# Editing a minibinder against an HSDR_N domain

The target is the N-terminal region (HSDR_N) of a type I restriction enzyme R protein from Parafilimonas. The binding site combines helical surface with a long loop rich in aromatic residues and prolines.

The target sequence: MTWKEQLLKAREKYMLAKYAGCRDFGVPFPKPYSDKTKNELIRCVYDFLKFNGHQVNKINPQGQCRLEKIQLANEGTANIHAVISGKSVYIEVECKATCDRLRPEQLKEKLRIETSGGLYIIVTNMEGFINSYEQSFPISTLQTK

The starting binder, a helical design of 70 residues: NAQYYRYYHQFQGFLQASLPNMTDEDFDQFYYMYEDDPNDTPEQREFRRRIRELIRRFRRRSRALMRRLQ

The predicted pose of the binder on its target:
Amino acid sequence: MTWKEQLLKAREKYMLAKYAGCRDFGVPFPKPYSDKTKNELIRCVYDFLKFNGHQVNKINPQGQCRLEKIQLANEGTANIHAVISGKSVYIEVECKATCDRLRPEQLKEKLRIETSGGLYIIVTNMEGFINSYEQSFPISTLQTK
Amino acid sequence: NAQYYRYYHQFQGFLQASLPNMTDEDFDQFYYMYEDDPNDTPEQREFRRRIRELIRRFRRRSRALMRRLQ
């Protein structure tokens, strides 16, 4: 099953549970998901976590001036925060990663978060994210309260 | 375009029926689902634009309803 199929299946289950009339209305011609840009990948990750029932928030979602956005990027600040099986998970989205080593600011942020018991991950594409998610939170862990 | 007209009506009916239980997050989710796609035909782009207008209209109605219930 592709990452798009997994995401759309999760969406359908979520929508049917949340909206009693959803079966009758349908969702005709929605925009397809894409993980090709940073903003699109952030949406994919956010929606996947939300549709799977996790508490999830975007960090600094909108309305920031360009200078503030540059500063947040320079600090290695994650784009998404979630709580999954009781664990605080911070997700930094980097569609155009050209090096597999963390930048110094990202390493500092990772160490800070993980020494406190959290998890800090870098996401470059949706397939990679789902693989990391399933490895970190196996079905047995997710199905326990 | 009769197909798009039918779908517009179906979504409008859904929004009307769901209005008392819709949150801002719900409107944001539906709005994103109908953003333009680079591969849209002109007809699809117009349809999505009309749906987004409908979402914005019902979002305003939802906020007005919440104020009256205070």

The target's helices contribute R11, M15, K18, Y19, R43, Y46, D47, K50 and F51, while the loop portion stretches from G21 to Y33. The binder lays its first two helices across this site, and its third reaches the target's F29.

All structures and outcomes here are computational predictions, with no experiment behind them. Each mutant is a single edit to the baseline, the best design up to that point.

## 1. D26→E

D26→E is predicted to be highly detrimental to binding. In helix 2 of the binder, D26 forms a salt bridge with the target's K18 and a hydrogen bond with its Y19. Glutamate keeps the charge but adds a methylene, and the mutant cannot be placed reliably on the target. Reach may matter as much as charge here. D26 stays.

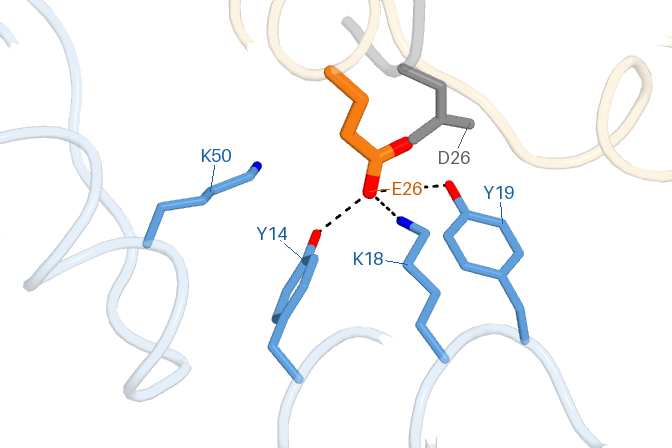
D26→E near the target's Y14, K18, Y19 and K50, with the old side chain in gray, the new one in orange and target residues in blue. In every panel, a dashed line is a polar contact in that particular model; the text follows the consensus of the predictions, so the two can differ.

## 2. D37→Y

Carrying D37→Y, the modelled complex appears about as stable as the baseline. This binder loop position rests against the target's P32 with either side chain. Aromatic rings often pair well with proline, but this one reaches no new partner, and small contact changes elsewhere bring no net gain. The edit is dropped.

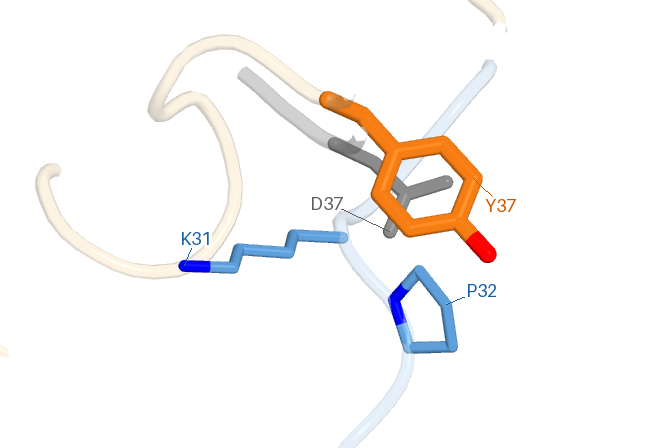
D37→Y beside the target's K31 and P32.

## 3. F14→P

For F14→P, the prediction is unfavorable. From helix 1, the binder's F14 nestles against the target's Y19 and F25, whereas proline makes no lasting contact. Losing the ring probably accounts for part of the cost, and proline, which lacks a backbone NH, may also disturb the helix. The baseline keeps F14.

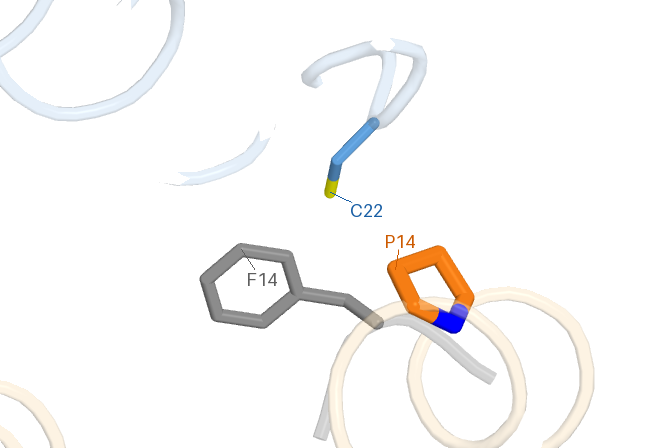
F14→P near the target's C22, with the old binder overlaid on the new pose.

## 4. M33→I

M33→I yields a roughly equivalent binder by prediction. M33, in the binder's helix 2, touches the target's V27 and P30 and makes a backbone-to-backbone hydrogen bond with its K31. Isoleucine preserves that bond and the P30 contact while trading V27 for R11, apparently an even exchange. Methionine is retained.

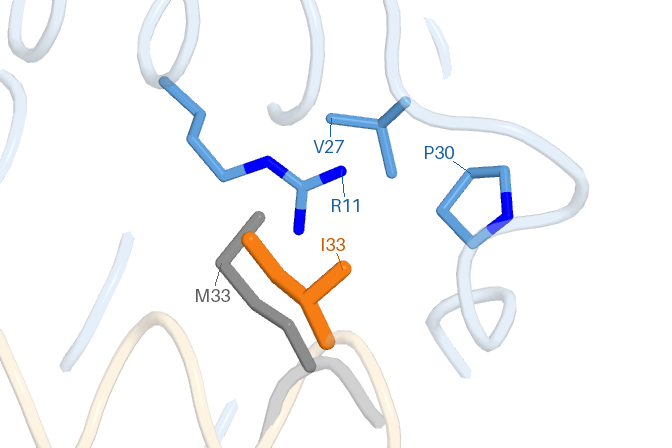
M33→I among the target's R11, V27 and P30.

## 5. E25→L

E25→L is expected to weaken binding. The binder's E25, on helix 2, hydrogen-bonds to the target's Y46 and pairs with the positive charge of its K50. Leucine's side chain can do neither, leaving only a backbone hydrogen bond to K50. This patch seems to call for a polar partner, and E25 remains.

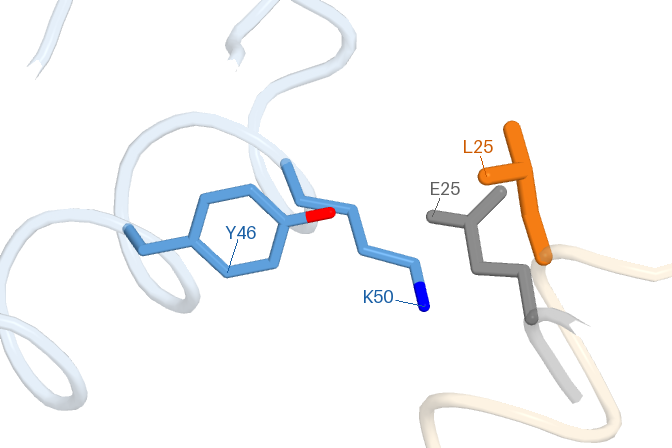
E25→L facing the target's Y46 and K50.

## 6. A17→Y

With A17→Y, the computed complex looks far more stable than the baseline. The alanine in binder helix 1 has no persistent contact with the target. Tyrosine reaches the target's G21 and C22, lying against both and hydrogen-bonding to the G21 backbone. Glycine leaves its backbone accessible, which plausibly suits a flat ring with a polar tip.

Nearby, the binder's F11 moves from the target's F25 to P28, and the binder's F30 picks up the target's V27. This mutant becomes the baseline.

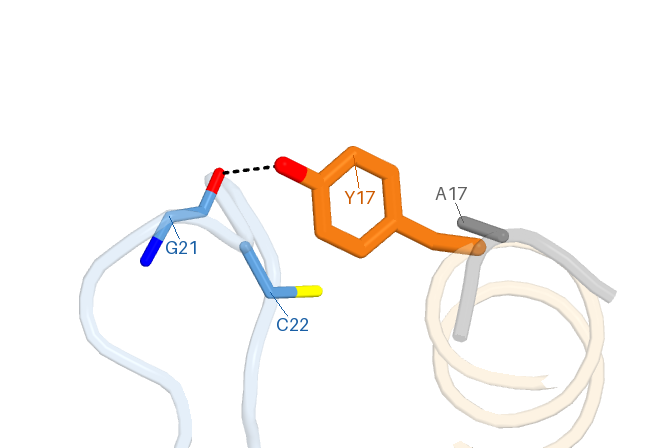
A17→Y alongside the target's G21 and C22.

## 7. R48→K

R48→K comes out strongly unfavorable in the model. From binder helix 3, R48 leans on the target's F29 and hydrogen-bonds to its backbone. Lysine loses both interactions and sits near the like charge of the target's K31. The binder shifts, and its Y4 and Q29 lose contacts too. Positive charge alone seems a poor substitute for arginine's broad hydrogen-bonding head, so R48 stays.

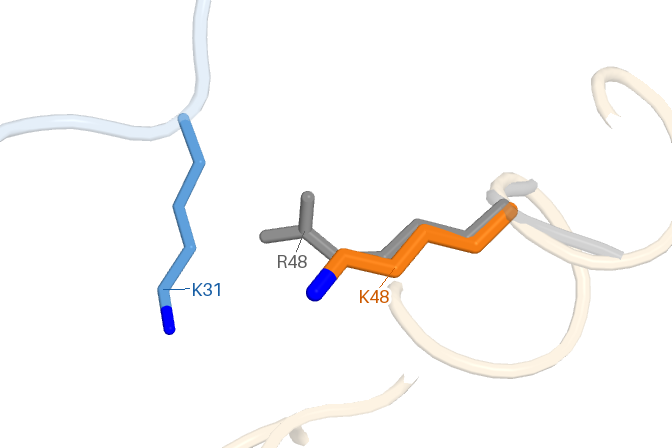
R48→K near the target's K31, with the old binder overlaid on the new pose.

## 8. R48→E

The predicted verdict on R48→E is an impaired binder. Glutamate forms a salt bridge with the target's K31, which may explain why it costs less than lysine. Still, this position's hydrogen bond to the target's F29 is gone, and the pose again moves, pulling the binder's Y4 and Y7 off the target loop. Both replacements suggest that arginine helps set the binder's position, and it is kept.

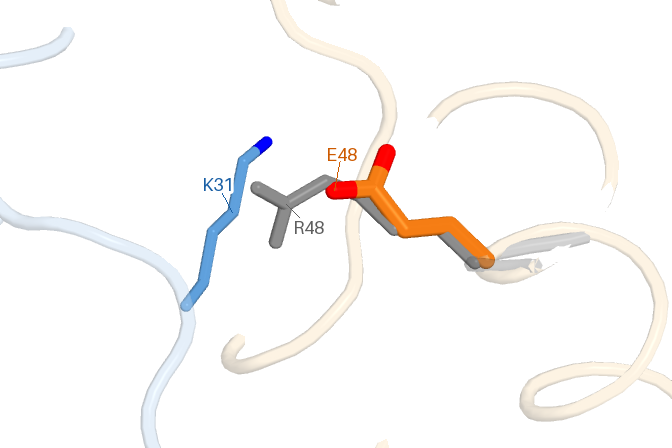
R48→E near the target's K31, with the old binder overlaid on the new pose.

## 9. Y32→W

Y32→W appears largely inconsequential for predicted binding. The binder's Y32, in helix 2, lies against the target's R43. Tryptophan maintains that contact and adds the target's Y33, while the salt bridge between binder E35 and target K31 disappears. Either ring seems acceptable beside the arginine, and the baseline is unchanged.

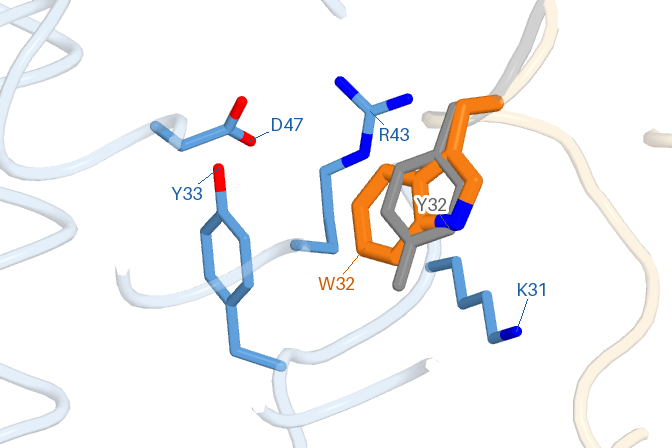
Y32→W among the target's K31, Y33, R43 and D47.

## 10. F14→M

Carrying F14→M, the complex is computed to be much less stable. In this baseline, the binder's F14 touches the target's Y19, C22 and F25. Methionine still reaches the aromatic pair but misses C22, and the binder's Y7, F11 and F30 each lose a contact with the target loop. Together with the proline result, this suggests that the spot favors a broad, rigid ring. F14 stays.

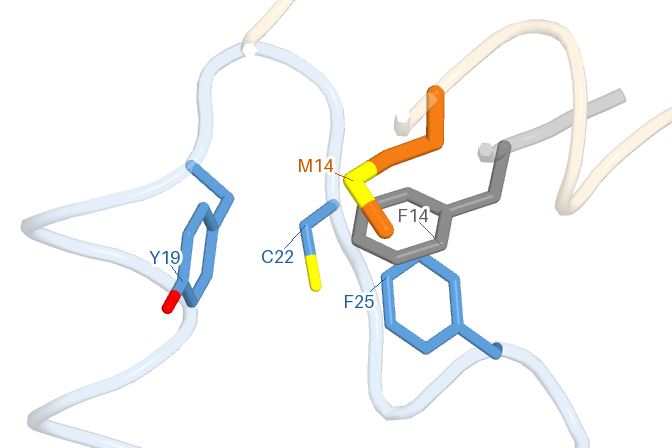
F14→M against the target's Y19, C22 and F25.

## 11. D26→E

D26→E, now on the baseline containing Y17, is predicted to be very unfavorable. Here the binder's D26 relies on its salt bridge with the target's K18. Glutamate preserves that bridge, touches both K18 and Y19 of the target, and hydrogen-bonds to Y19. These contacts look good and do not explain the drop. The edit is again discarded.

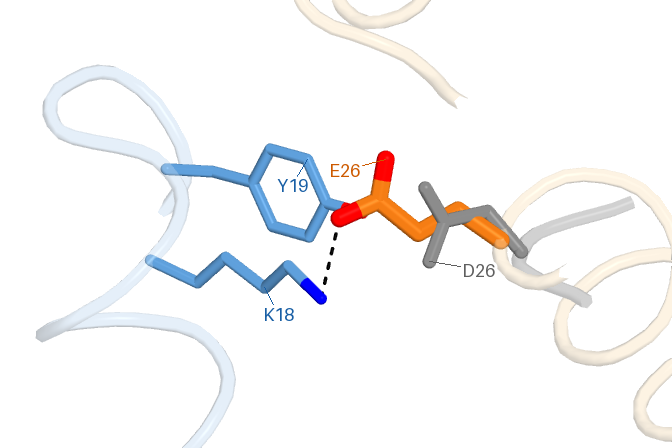
D26→E beside the target's K18 and Y19.

## 12. M33→L

M33→L gives what is predicted to be a severely impaired binder. In the current baseline, the binder's M33 fits among the target's R11, M15, V27 and P30. With leucine, no dependable binding arrangement emerges. Isoleucine was tolerated, though on the earlier baseline, so branching alone is no explanation. The exact shape or the changed surroundings may matter. M33 is kept.

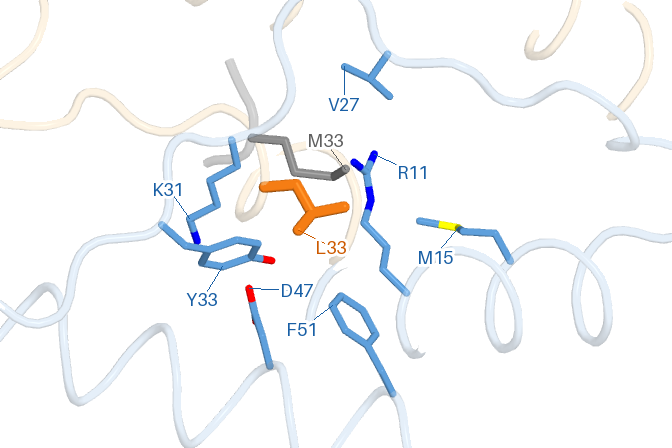
M33→L with the target's R11, M15, V27, K31, Y33, D47 and F51.

## 13. F30→E

F30→E is expected to do major harm to binding. The binder's F30 projects from helix 2 onto the target's M15, Y19 and V27. Glutamate gives up this hydrophobic patch for a salt bridge with the target's R11, and the pose shifts. The charge pair apparently cannot repay the lost nonpolar contact, so F30 remains.

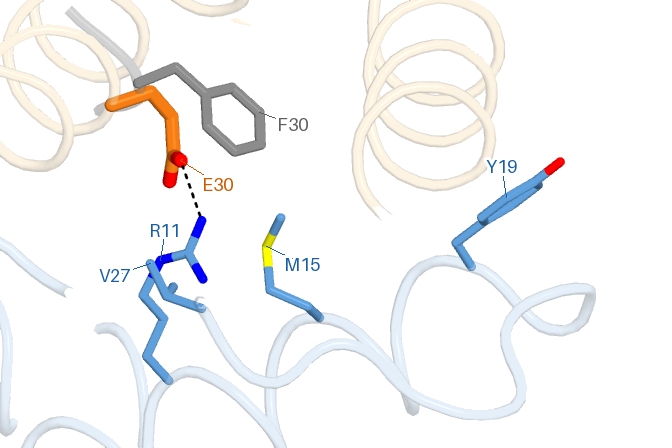
F30→E among the target's R11, M15, Y19 and V27.

## 14. Y32→Q

With Y32→Q, the modelled complex appears less stable than the baseline. Where the binder's tyrosine rests against the target's R43, glutamine only grazes that arginine and the target's K58. Since tryptophan was tolerated, an aromatic face is probably what this position supplies. Y32 stays.

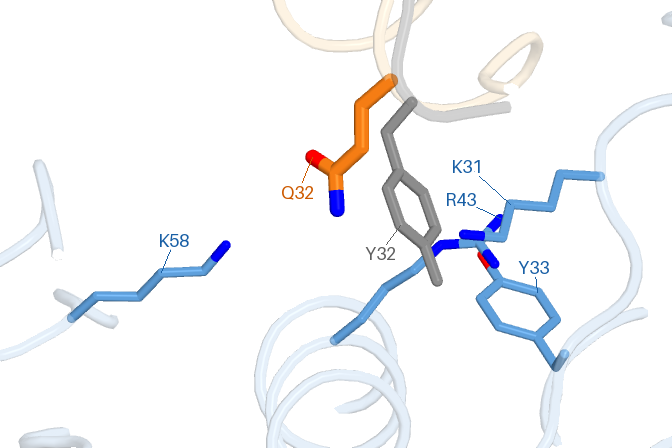
Y32→Q near the target's K31, Y33, R43 and K58.

## 15. D26→H

For D26→H, the prediction is sharply unfavorable. Histidine replaces the binder's acidic partner for the target's K18 with a bulkier, mostly neutral ring, and the model finds no convincing placement. Lost charge cannot be the whole story at this position, because glutamate also fares badly. Aspartate's combination of short reach and negative charge seems to matter, and it is retained.

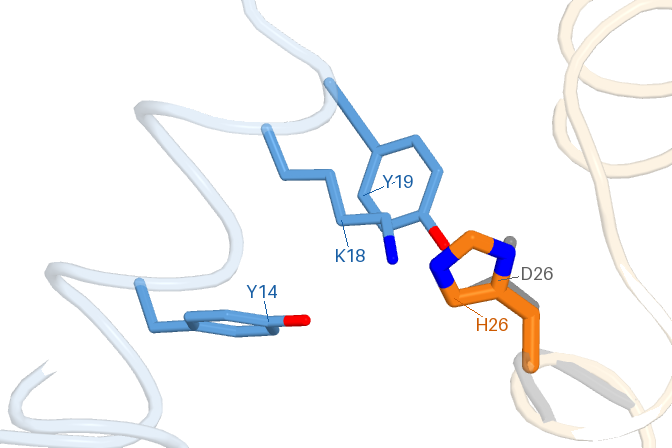
D26→H near the target's Y14, K18 and Y19, with the mutant overlaid on the earlier design's pose.

## 16. Y7→Q

The computed verdict on Y7→Q is a binder about equal to the baseline. Y7, in binder helix 1, touches the target's P28 and F29. Glutamine holds on to P28 alone, while the binder's F47 gains a contact with that proline and its F30 loses the target's V27. The ring looks dispensable, but the edit offers no advantage and is dropped.

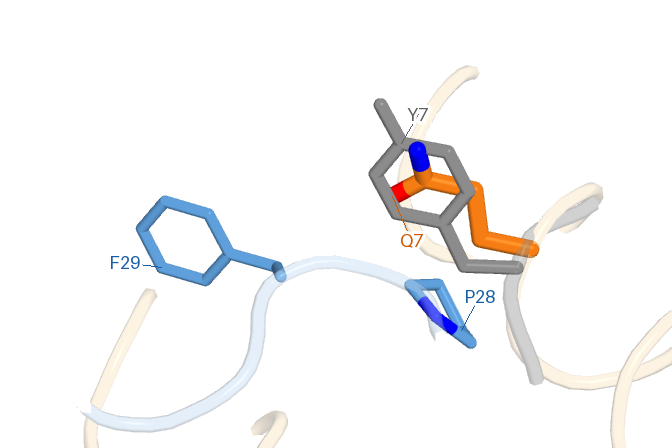
Y7→Q beside the target's P28 and F29.

## 17. Y7→F

Y7→F appears highly detrimental to predicted binding. Without the hydroxyl, the binder's ring leaves the target's F29 and lies along its F25, G26, V27 and P28. Meanwhile, binder F11 loses target P28, and binder F30 loses target Y19 and V27. The more hydrophobic ring may be settling where it disrupts its neighbors. The baseline is unchanged.

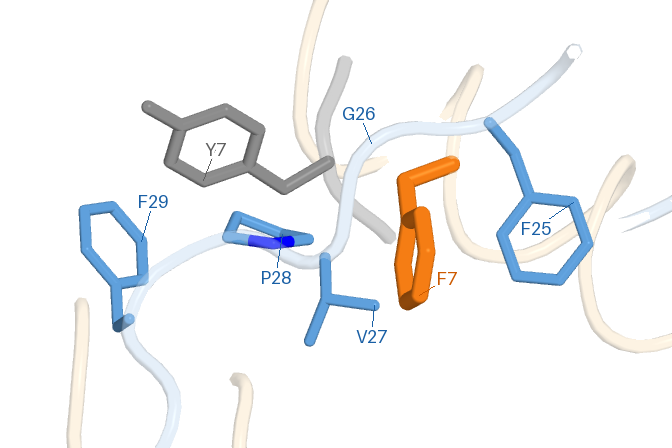
Y7→F along the target's F25, G26, V27, P28 and F29.

## 18. Y7→G

Carrying Y7→G, the complex is predicted to be more stable than the baseline. Glycine gives up the tyrosine's contacts and only brushes the target's P28. Elsewhere, binder Q3 reaches target F29, binder Q10 hydrogen-bonds to target D24, and binder Y32 meets target K31, although some contacts with the target's V27 and F29 are lost.

Glycine usually destabilizes helices, but removing this side chain may let helix 1 settle against the target loop. That fits glutamine being neutral and phenylalanine harmful, if position 7 matters mainly through its effect on its neighbors. The edit is kept.

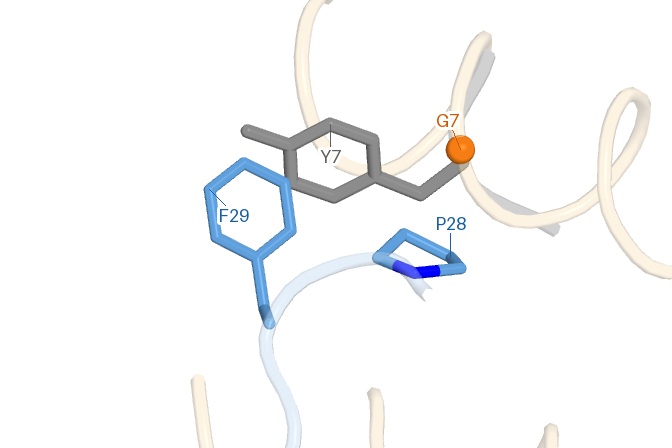
Y7→G beside the target's P28 and F29.

## What this target wants from a binder

The best design is Y7→G + A17→Y. It is predicted to bind far better than the start, and its interface is modelled with confidence.

Its sequence: NAQYYRGYHQFQGFLQYSLPNMTDEDFDQFYYMYEDDPNDTPEQREFRRRIRELIRRFRRRSRALMRRLQ

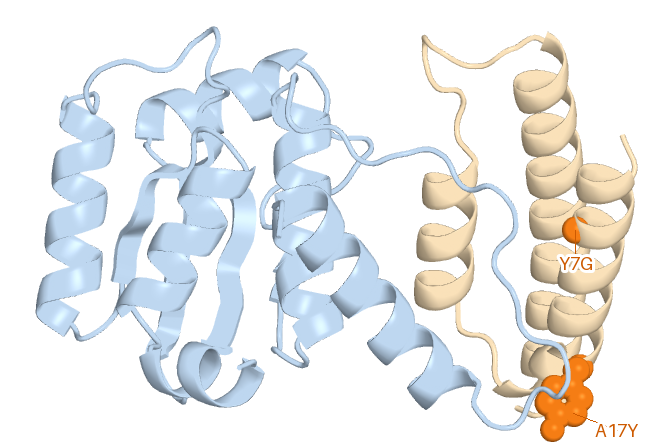
The final complex, with the target in pale blue, the binder in pale orange and the changed positions as orange spheres.

The predictions favor an aromatic core, with binder F14 against the target's Y19, C22 and F25, and binder F30 against its M15 and Y19. Tyrosine at binder position 17 extends this surface to the target's G21 and C22. Position 32 does best with an aromatic ring beside the target's R43, and methionine suits the hydrophobic spot at position 33, where isoleucine was tolerated in the starting design.

Around that core, the favored polar residues are specific: binder D26 for the target's K18, binder E25 for its Y46 and K50, and binder R48 for the backbone around its F29. At binder position 7, glycine fares best of the residues tried, while position 37 accepts aspartate or tyrosine.

The predictions argue against removing the core rings, burying a charge at binder position 30, or making position 25 hydrophobic. They also warn against trusting conservative swaps, since D26→E, R48→K, M33→L and Y7→F all carry large predicted costs.